Researcher: This site mixes greasy helical side chains with polar and charged ones, so a binder has to cover hydrocarbon while satisfying the groups around it. The target is a CesT family type III secretion system chaperone from Endozoicomonadaceae, and the binder is a nanobody, numbered sequentially.

Target sequence: MSFKNLMHSFARQNNLEELDFRDNKYHLVLDDLVRLTCFQANGECYFHGILAPLPKDPSTREDLLVRLLKTSLALMQSQRVILCIEPDGLNLGLYLTRPLQGLDETMLTTALVEYVNGFEIFKKEVDRDGSQHHPGLMMLP

Starting nanobody: QVQLVETGGGLVQPGGSLRLSCTASGFTSSKNPMTWYRQAPGKQRELVAVITPIGDKTNYTDSVRGRFTISRDNTKNMVYLQMNSLKPEDTAVYYCNVNFRSSWGQGTQVTVSS

The two are predicted to dock like this:
């Protein structure tokens, strides 16, 4: 099955809107919250999305990266999502890959579910600094 | 608003069986894929099983393949997880969900202990 036919079967199975293909990638928006691309390269199918910008403040950036690396280790046993710094050096990205050989639309659906779950776990960790406020916490050295 | 209620959890010995149920409201289940997840103490939530909208295809994480069976009854808006040959490592809170991710229910506790 060609990658194009696989993507269209996958979209039908999951009641996704018409696929947006541009720049050799399929662009997906799930629940108006998760924006990602799906594409093929080097015999692999990739899911990729931007998780968050890197904080400009070095101390904040270091703390976030430490927490995200700990989260990555916690996920290693059960999920194959890959956290990375984007080539621009300005953003955090999240990837998941699957071999194209033998890949069908149900396996691809499973991979997307895994990707979205991983994305939400990492996003929650990113947002913890911005959404977790206590009066004394923000004043600590 | 989608509401999800998981039931059927409990305490069981290794090798035992449990059947979990997911009652969903606020959407048409026959138009949506459904997923079971679990979260063990101190771990992140992980995928367990996926079922297509009409129930004709399923997939499982490797650790449960051959032991767990996901199924659905679209006339009752219900999704099930039959868990056989349970092991201590299956101990977790189990959740169902729709459309990859939506709202989360309270989950149902499964404890496998000798």
């Amino acid at each position: 099955m060609s990658f194009k036919n696989l993507m269209h079967s996958f979209a039908r199975q999951n009641n996704l809107e018409e696929l947006d293909f541009r720049d050799n990638k399929y662009h997906l928006v799930l629940d108006d919250l998760v924006r990602l691309t799906c594409f093929q390269a080097n015999g692999e199918c990739y899911f990729h999305g931007i998780l968050a910008p890197l904080p400009k403040d070095p101390s904040t950036r270091e703390d976030l990266l430490v927490r995200l690396l700990k989260t990555s280790l916690a996920l290693m046993q059960s999920q194959r999502v890959i956290l990375c710094i984007e080539p621009d050096g300005l953003n955090l990205g999240l990837y998941l890959t699957r071999p194209l050989q033998g890949l069908d639309e149900t396996m691809l659906t499973t991979a997307l579910v895994e990707y979205v779950n991983g994305f939400e776990i990492f996003k929650k960790e990113v947002d913890r600094d911005g959404s977790q406020h206590h009066p004394g916490l923000m004043m600590l050295p | 608003q989608v509401q999800l209620v998981e039931t059927g959890g409990g305490l069981v010995q290794p090798g035992g069986s449990l059947r979990l149920s997911c009652t969903a409201s606020g959407f048409t289940s026959s138009k949506n894929p459904m997923t079971w997840y679990r979260q063990a103490p101190g771990k992140q939530r992980e995928l367990v099983a996926v079922i297509t909208p009409i129930g004709d295809k399923t997939n499982y994480t490797d650790s449960v393949r051959g032991r767990f069976t996901i199924s659905r009854d679209n006339t009752k808006n219900m999704v099930y997880l039959q868990m056989n040959s349970l092991k201590p490592e299956d101990t977790a809170v189990y959740y169902c969900n729709v459309n990859f991710r939506s709202s989360w229910g309270q989950g149902t506790q499964v404890t496998v202990s000798s």

Modeller: All structures and binding effects here are computed and would need experimental confirmation. Each trial substitutes binder residues in the reference, the best design so far.

Researcher: Is Asn32Ala, in CDR1, worth making?

Modeller: Not for binding; no change is expected. Asparagine and alanine both merely graze target Asn15, so the amide seems to contribute little here.

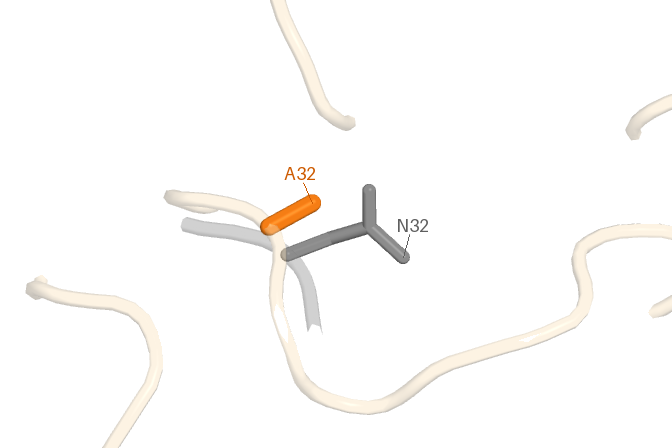
Asn32Ala, with no target residue near enough to draw; close-ups show old side chains gray, new ones orange and target residues blue. Dashes in these pictures mark polar contacts in a single prediction; the discussion ignores those that don't recur across predictions.

Researcher: Which direction does binding move with Lys57Phe, in CDR2?

Modeller: Sharply downward, in the prediction. Lysine rests against target Thr106, whereas the variant cannot be placed reliably. A rigid ring may not suit that polar spot.

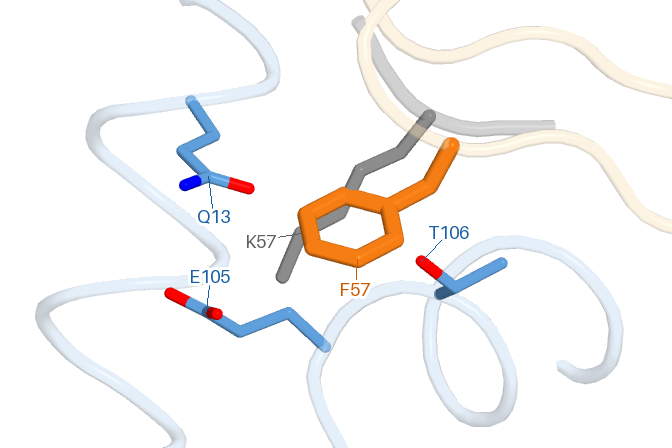
Lys57Phe with target Gln13, Glu105 and Thr106.

Researcher: Tell me if Thr52Ala, in CDR2, compromises binding.

Modeller: It doesn't; predicted binding strengthens, making this the reference. Either residue only brushes target Gln13 and Thr106. Elsewhere, binder Asn32 gains a hydrogen bond to target Asn15, while binder Pro33 and Leu47 reach target Gln13 and Thr110, suggesting an indirect benefit.

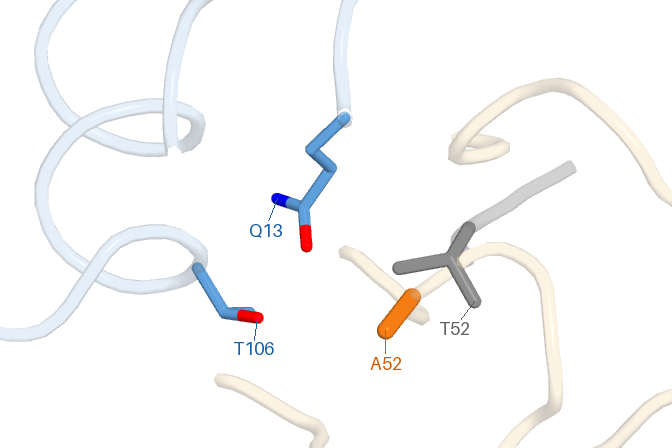
Thr52Ala with target Gln13 and Thr106.

Researcher: Would Phe100Thr, in CDR3, pay off?

Modeller: No change in binding is expected, so the reference stays. The ring covers target Asn14, Leu30, Leu112, Val113 and Val116, while threonine keeps only Val116. The contacts don't explain why that costs so little.

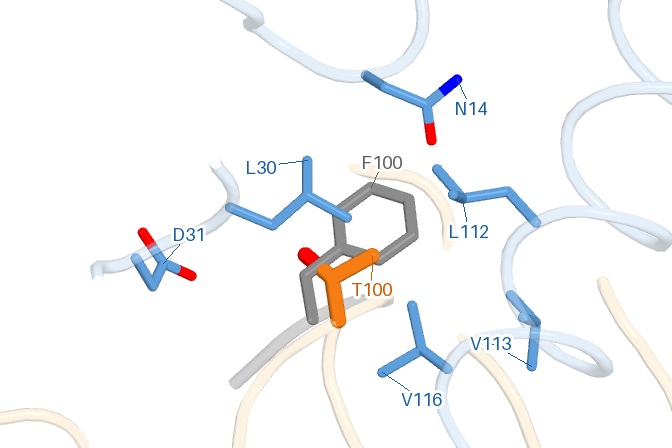
Phe100Thr with target Asn14, Leu30, Leu112, Val113 and Val116.

Researcher: Which way does Asn99Leu, next door, take binding?

Modeller: Downward, as modelled. Asparagine skims target Asn14 and Val113; leucine settles against Leu30, Leu112 and Val113. But binder Phe100 loses target Val113 and Val116, so the two may compete for one hydrophobic patch.

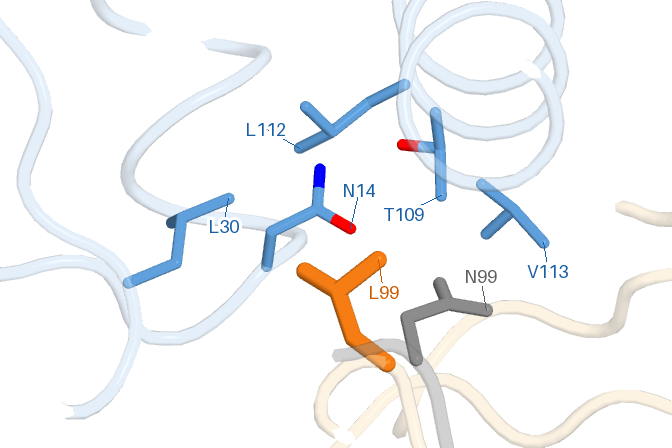
Asn99Leu with target Leu30, Leu112 and Val113.

Researcher: Do Asn32Leu, Ala52Pro and Asn99Arg together compromise binding?

Modeller: Yes, severely, by prediction, and no dependable complex emerges. Leucine cannot make binder Asn32's hydrogen bond to target Asn15, proline constrains CDR2, and arginine puts charge near target Val113. Any of these could be responsible.

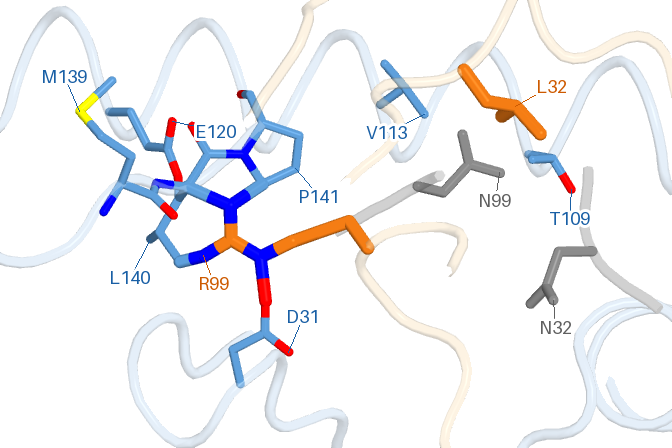
Asn99Arg and Asn32Leu with target Asp31, Thr109, Val113 and Glu120.

Researcher: Is Phe100Pro worth it?

Modeller: Probably not; binding is predicted to fall. Proline contacts target Val113, Val116 and Asn117 but gives up Asn14, Leu30 and Leu112. Binder Arg101 gains a salt bridge to target Asp31, while binder Tyr37 loses target Asn117. Since threonine is tolerated, I suspect backbone constraint more than the missing aromatic ring.

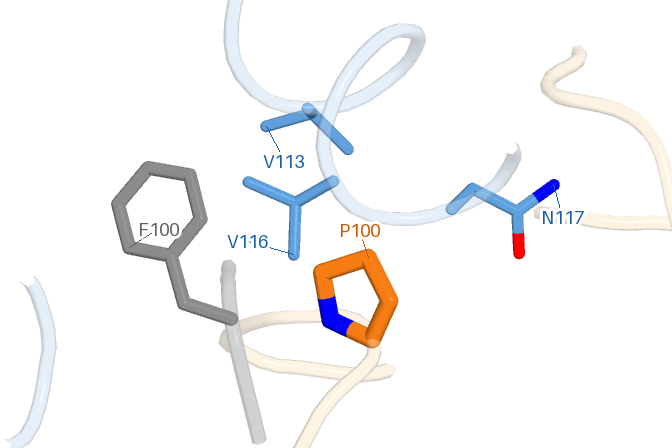
Phe100Pro with target Val113, Val116 and Asn117, the old binder overlaid on the new pose.

Researcher: Where does binding go with Gly55Asn in CDR2, plus Asn99Leu and Phe100Thr?

Modeller: Upward, in the prediction, and all three enter the reference. Leu99 covers target Leu112, Val113 and Val116, with Thr100 against Leu30. Asn55 hydrogen-bonds to target Gln13, where glycine had no steady contact, though binder Asn32 loses its bond. Threonine may make room for leucine, but Asn55's share cannot be separated.

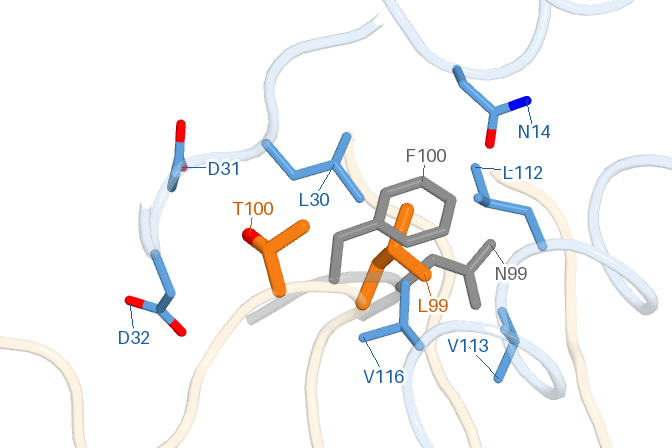
Phe100Thr and Asn99Leu with target Leu30, Leu112, Val113 and Val116.

Researcher: Tell me if Val50Leu with Lys57Leu, both in CDR2, compromises binding.

Modeller: Yes, predicted binding drops steeply, with no trustworthy placement. In the reference, Val50 meets target Thr110 and Lys57 meets Thr106. This again suggests that position 57 disfavors hydrophobic replacements, although crowding at 50 could also contribute.

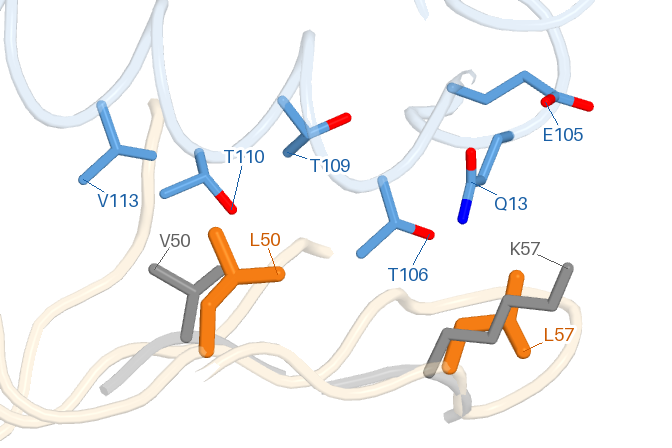
Val50Leu and Lys57Leu with target Thr106, Thr110 and Val113.

Researcher: Are Asn55Tyr and Leu99Tyr worth making together?

Modeller: Probably not; a large fall is predicted. Tyr55 loses the hydrogen bond to target Gln13. Tyr99 keeps target Leu112 and Val113 but trades Val116 for Asn14 and Leu30. Binder framework Arg45 also loses its hydrogen bond to target Asn117 and salt bridge to Glu120, so the added bulk may shift the nanobody.

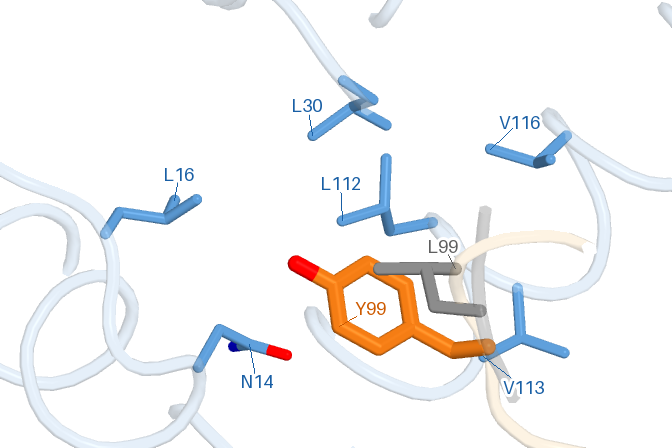
Leu99Tyr with target Asn14, Leu30, Leu112, Val113 and Val116.

Researcher: Which direction does binding move with Arg101Tyr, in CDR3?

Modeller: Far downward, as computed. Arginine only lightly touches target Asp31 and Glu120 in this reference. Tyrosine lies against Glu120, and binder Tyr37 and Trp104 gain hydrogen bonds, but binder Thr100 loses target Leu30. Removing positive charge near two carboxylates may outweigh the gains.

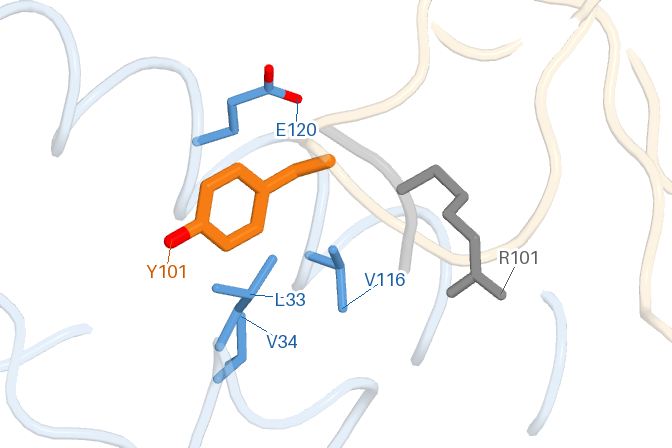
Arg101Tyr with target Leu33, Val34, Val116 and Glu120, the old binder overlaid on the new pose.

Researcher: Does Asn59Phe, in CDR2, compromise binding?

Modeller: Yes, heavily, by prediction. Asparagine hydrogen-bonds to target Thr110. The ring spreads across Thr106, Met107 and Thr110 but cannot replace that bond, and binder Val50 loses its contact with Thr110.

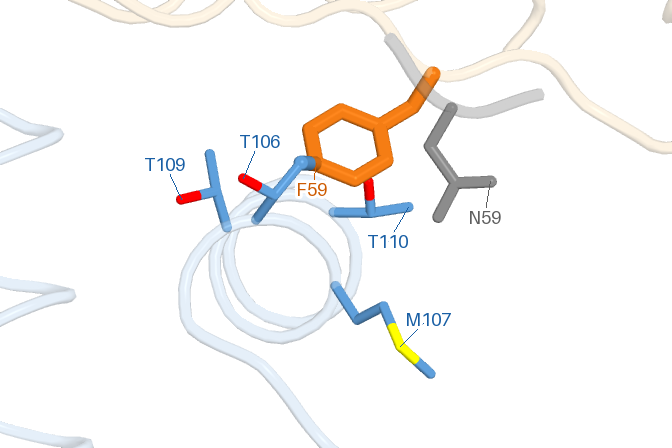
Asn59Phe with target Thr106, Met107 and Thr110.

Researcher: Is Asn59Arg worthwhile?

Modeller: Probably not; predicted binding falls a long way. Arginine reaches target Met107 and Thr110 without the hydrogen bond, and binder Leu47 loses target Val113. Both replacements suggest that a short amide fits this hydroxyl better than a larger group.

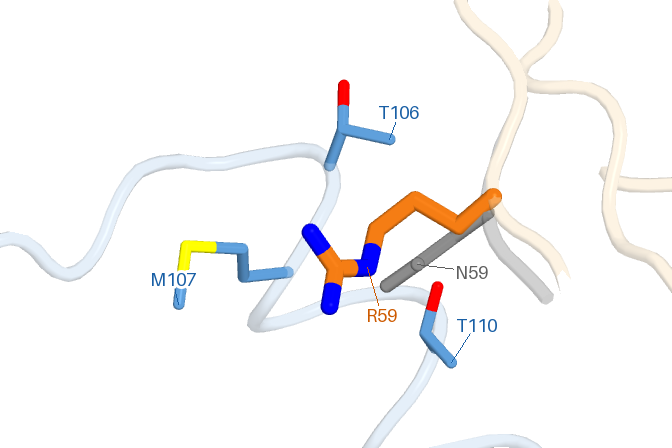
Asn59Arg with target Thr106, Met107 and Thr110.

Researcher: Which way does binding go with Ile54Val, in CDR2?

Modeller: Upward, as modelled, so valine joins the reference. Both residues lean on target Gln13, and binder Leu47 gains contact with target Thr110. Dropping a carbon may let the interface settle better.

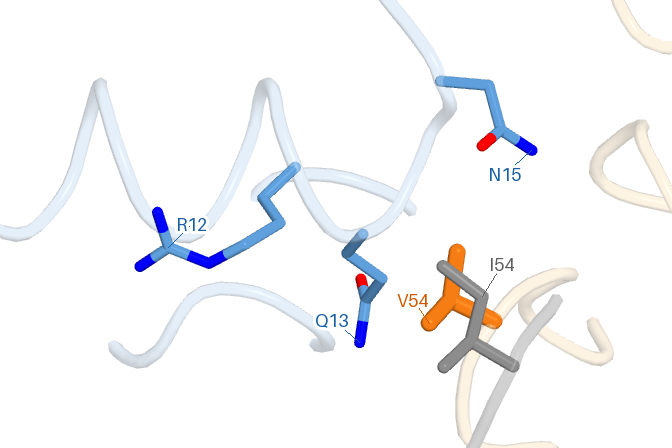
Ile54Val with target Arg12, Gln13 and Asn15.

Researcher: Tell me if Ala52Thr with Asn55Lys compromises binding.

Modeller: It doesn't; predicted binding strengthens, and both carry forward. Restored Thr52 keeps alanine's contact with target Gln13 and adds Thr109, while binder Pro33 gains target Asn14. Lys55 loses the Gln13 hydrogen bond and has no steady partner. Neither earns sole credit, and since alanine was favored earlier, position 52 may depend on its neighbors.

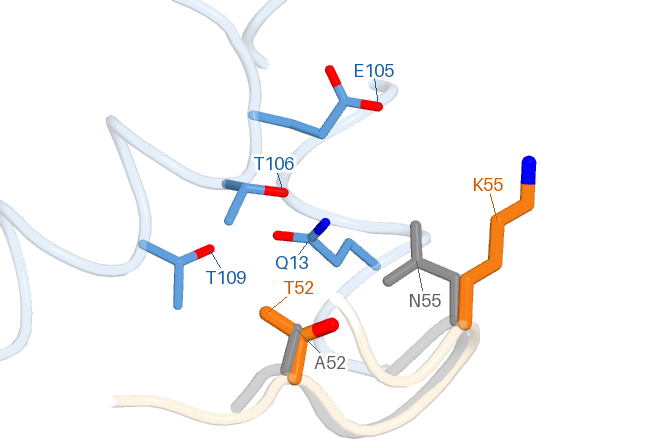
Ala52Thr and Asn55Lys with target Gln13, Glu105, Thr106 and Thr109.

Researcher: Is Thr28Asp in CDR1, with Leu99Asn and Thr100Phe, worth it?

Modeller: Probably not; a steep fall is predicted. Position 28 has no lasting contact either way. Phe100 leaves target Asp31 for Leu30 and the Leu112, Val113 and Val116 patch, which Asn99 vacates. Binder Arg101 swaps its salt bridge from target Glu120 to Asp31. The patch stays covered, so how CDR3 sits may matter, though Asp28 cannot be excluded.

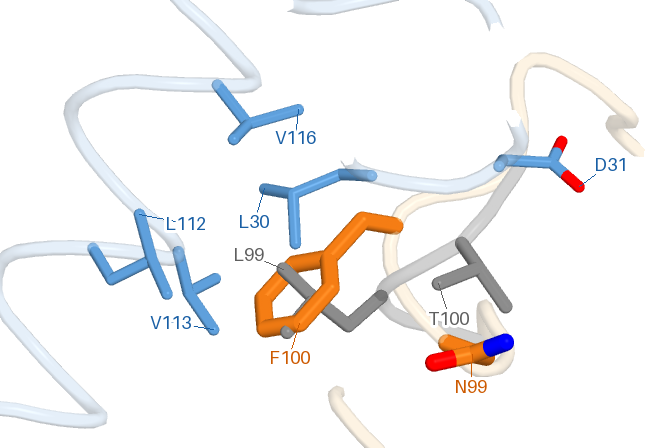
Thr100Phe and Leu99Asn with target Leu30, Asp31, Leu112, Val113 and Val116.

Researcher: Where does binding move with Leu99Gly, Thr100Asp and Arg101Tyr?

Modeller: Far downward, in the prediction, with no reliable arrangement. Glycine removes the side chain covering the hydrophobic patch, aspartate puts like charge near target Asp31, and tyrosine cannot form the salt bridge to target Glu120. Only the tyrosine has been tried alone, also unfavorably.

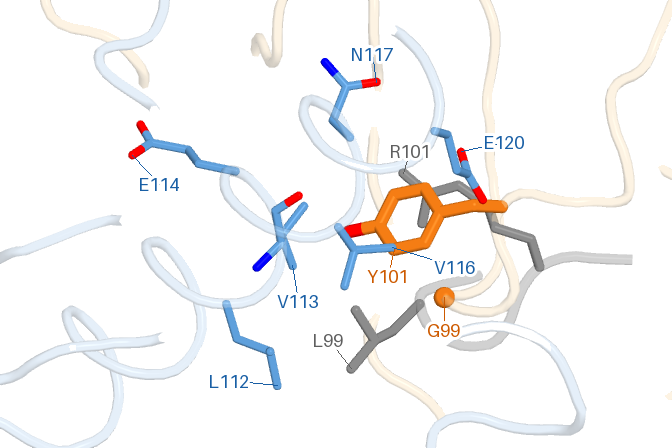
Arg101Tyr and Leu99Gly with target Leu112, Val113, Val116 and Glu120, the variant overlaid on the earlier pose.

Researcher: Which design is best overall?

Modeller: The one carrying Ile54Val, Gly55Lys, Asn99Leu and Phe100Thr. It is predicted to bind far better than the start, with a confidently modelled interface.

Final nanobody: QVQLVETGGGLVQPGGSLRLSCTASGFTSSKNPMTWYRQAPGKQRELVAVITPVKDKTNYTDSVRGRFTISRDNTKNMVYLQMNSLKPEDTAVYYCNVLTRSSWGQGTQVTVSS

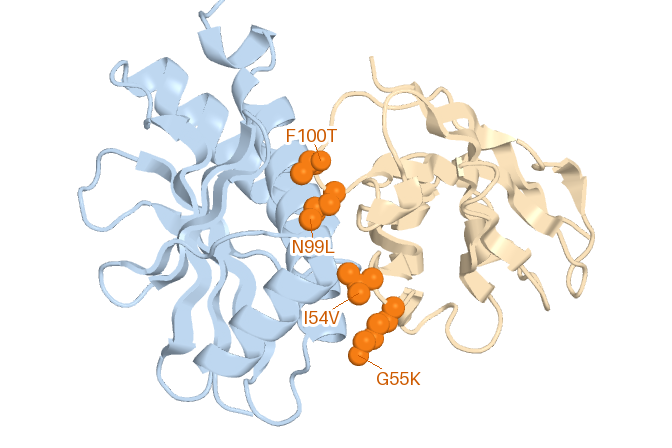
The final complex, target pale blue and binder pale orange, with side chains that differ from the start as orange spheres.

Researcher: What does this target want from a binder?

Modeller: The predictions favor leucine at binder position 99 over target Leu112, Val113 and Val116, provided its neighbor at 100 is small, like threonine. They favor Arg101 by target Glu120, Asn59 hydrogen-bonded to target Thr110, Lys57 against target Thr106, and compact residues at 52 and 54 beside target Gln13.

The unchanged framework also carries the modelled interface: binder Tyr37 and Leu47 cover target Val113, and binder Arg45 bonds to target Gln79, Asn117 and Glu120.

The predictions argue against Leu99 beside Phe100, proline at 100, hydrophobic replacements at 57, bulk at 59 and losing the charge at 101. Overall, they favor covering the hydrophobic patch without crowding it, while keeping the surrounding polar partners.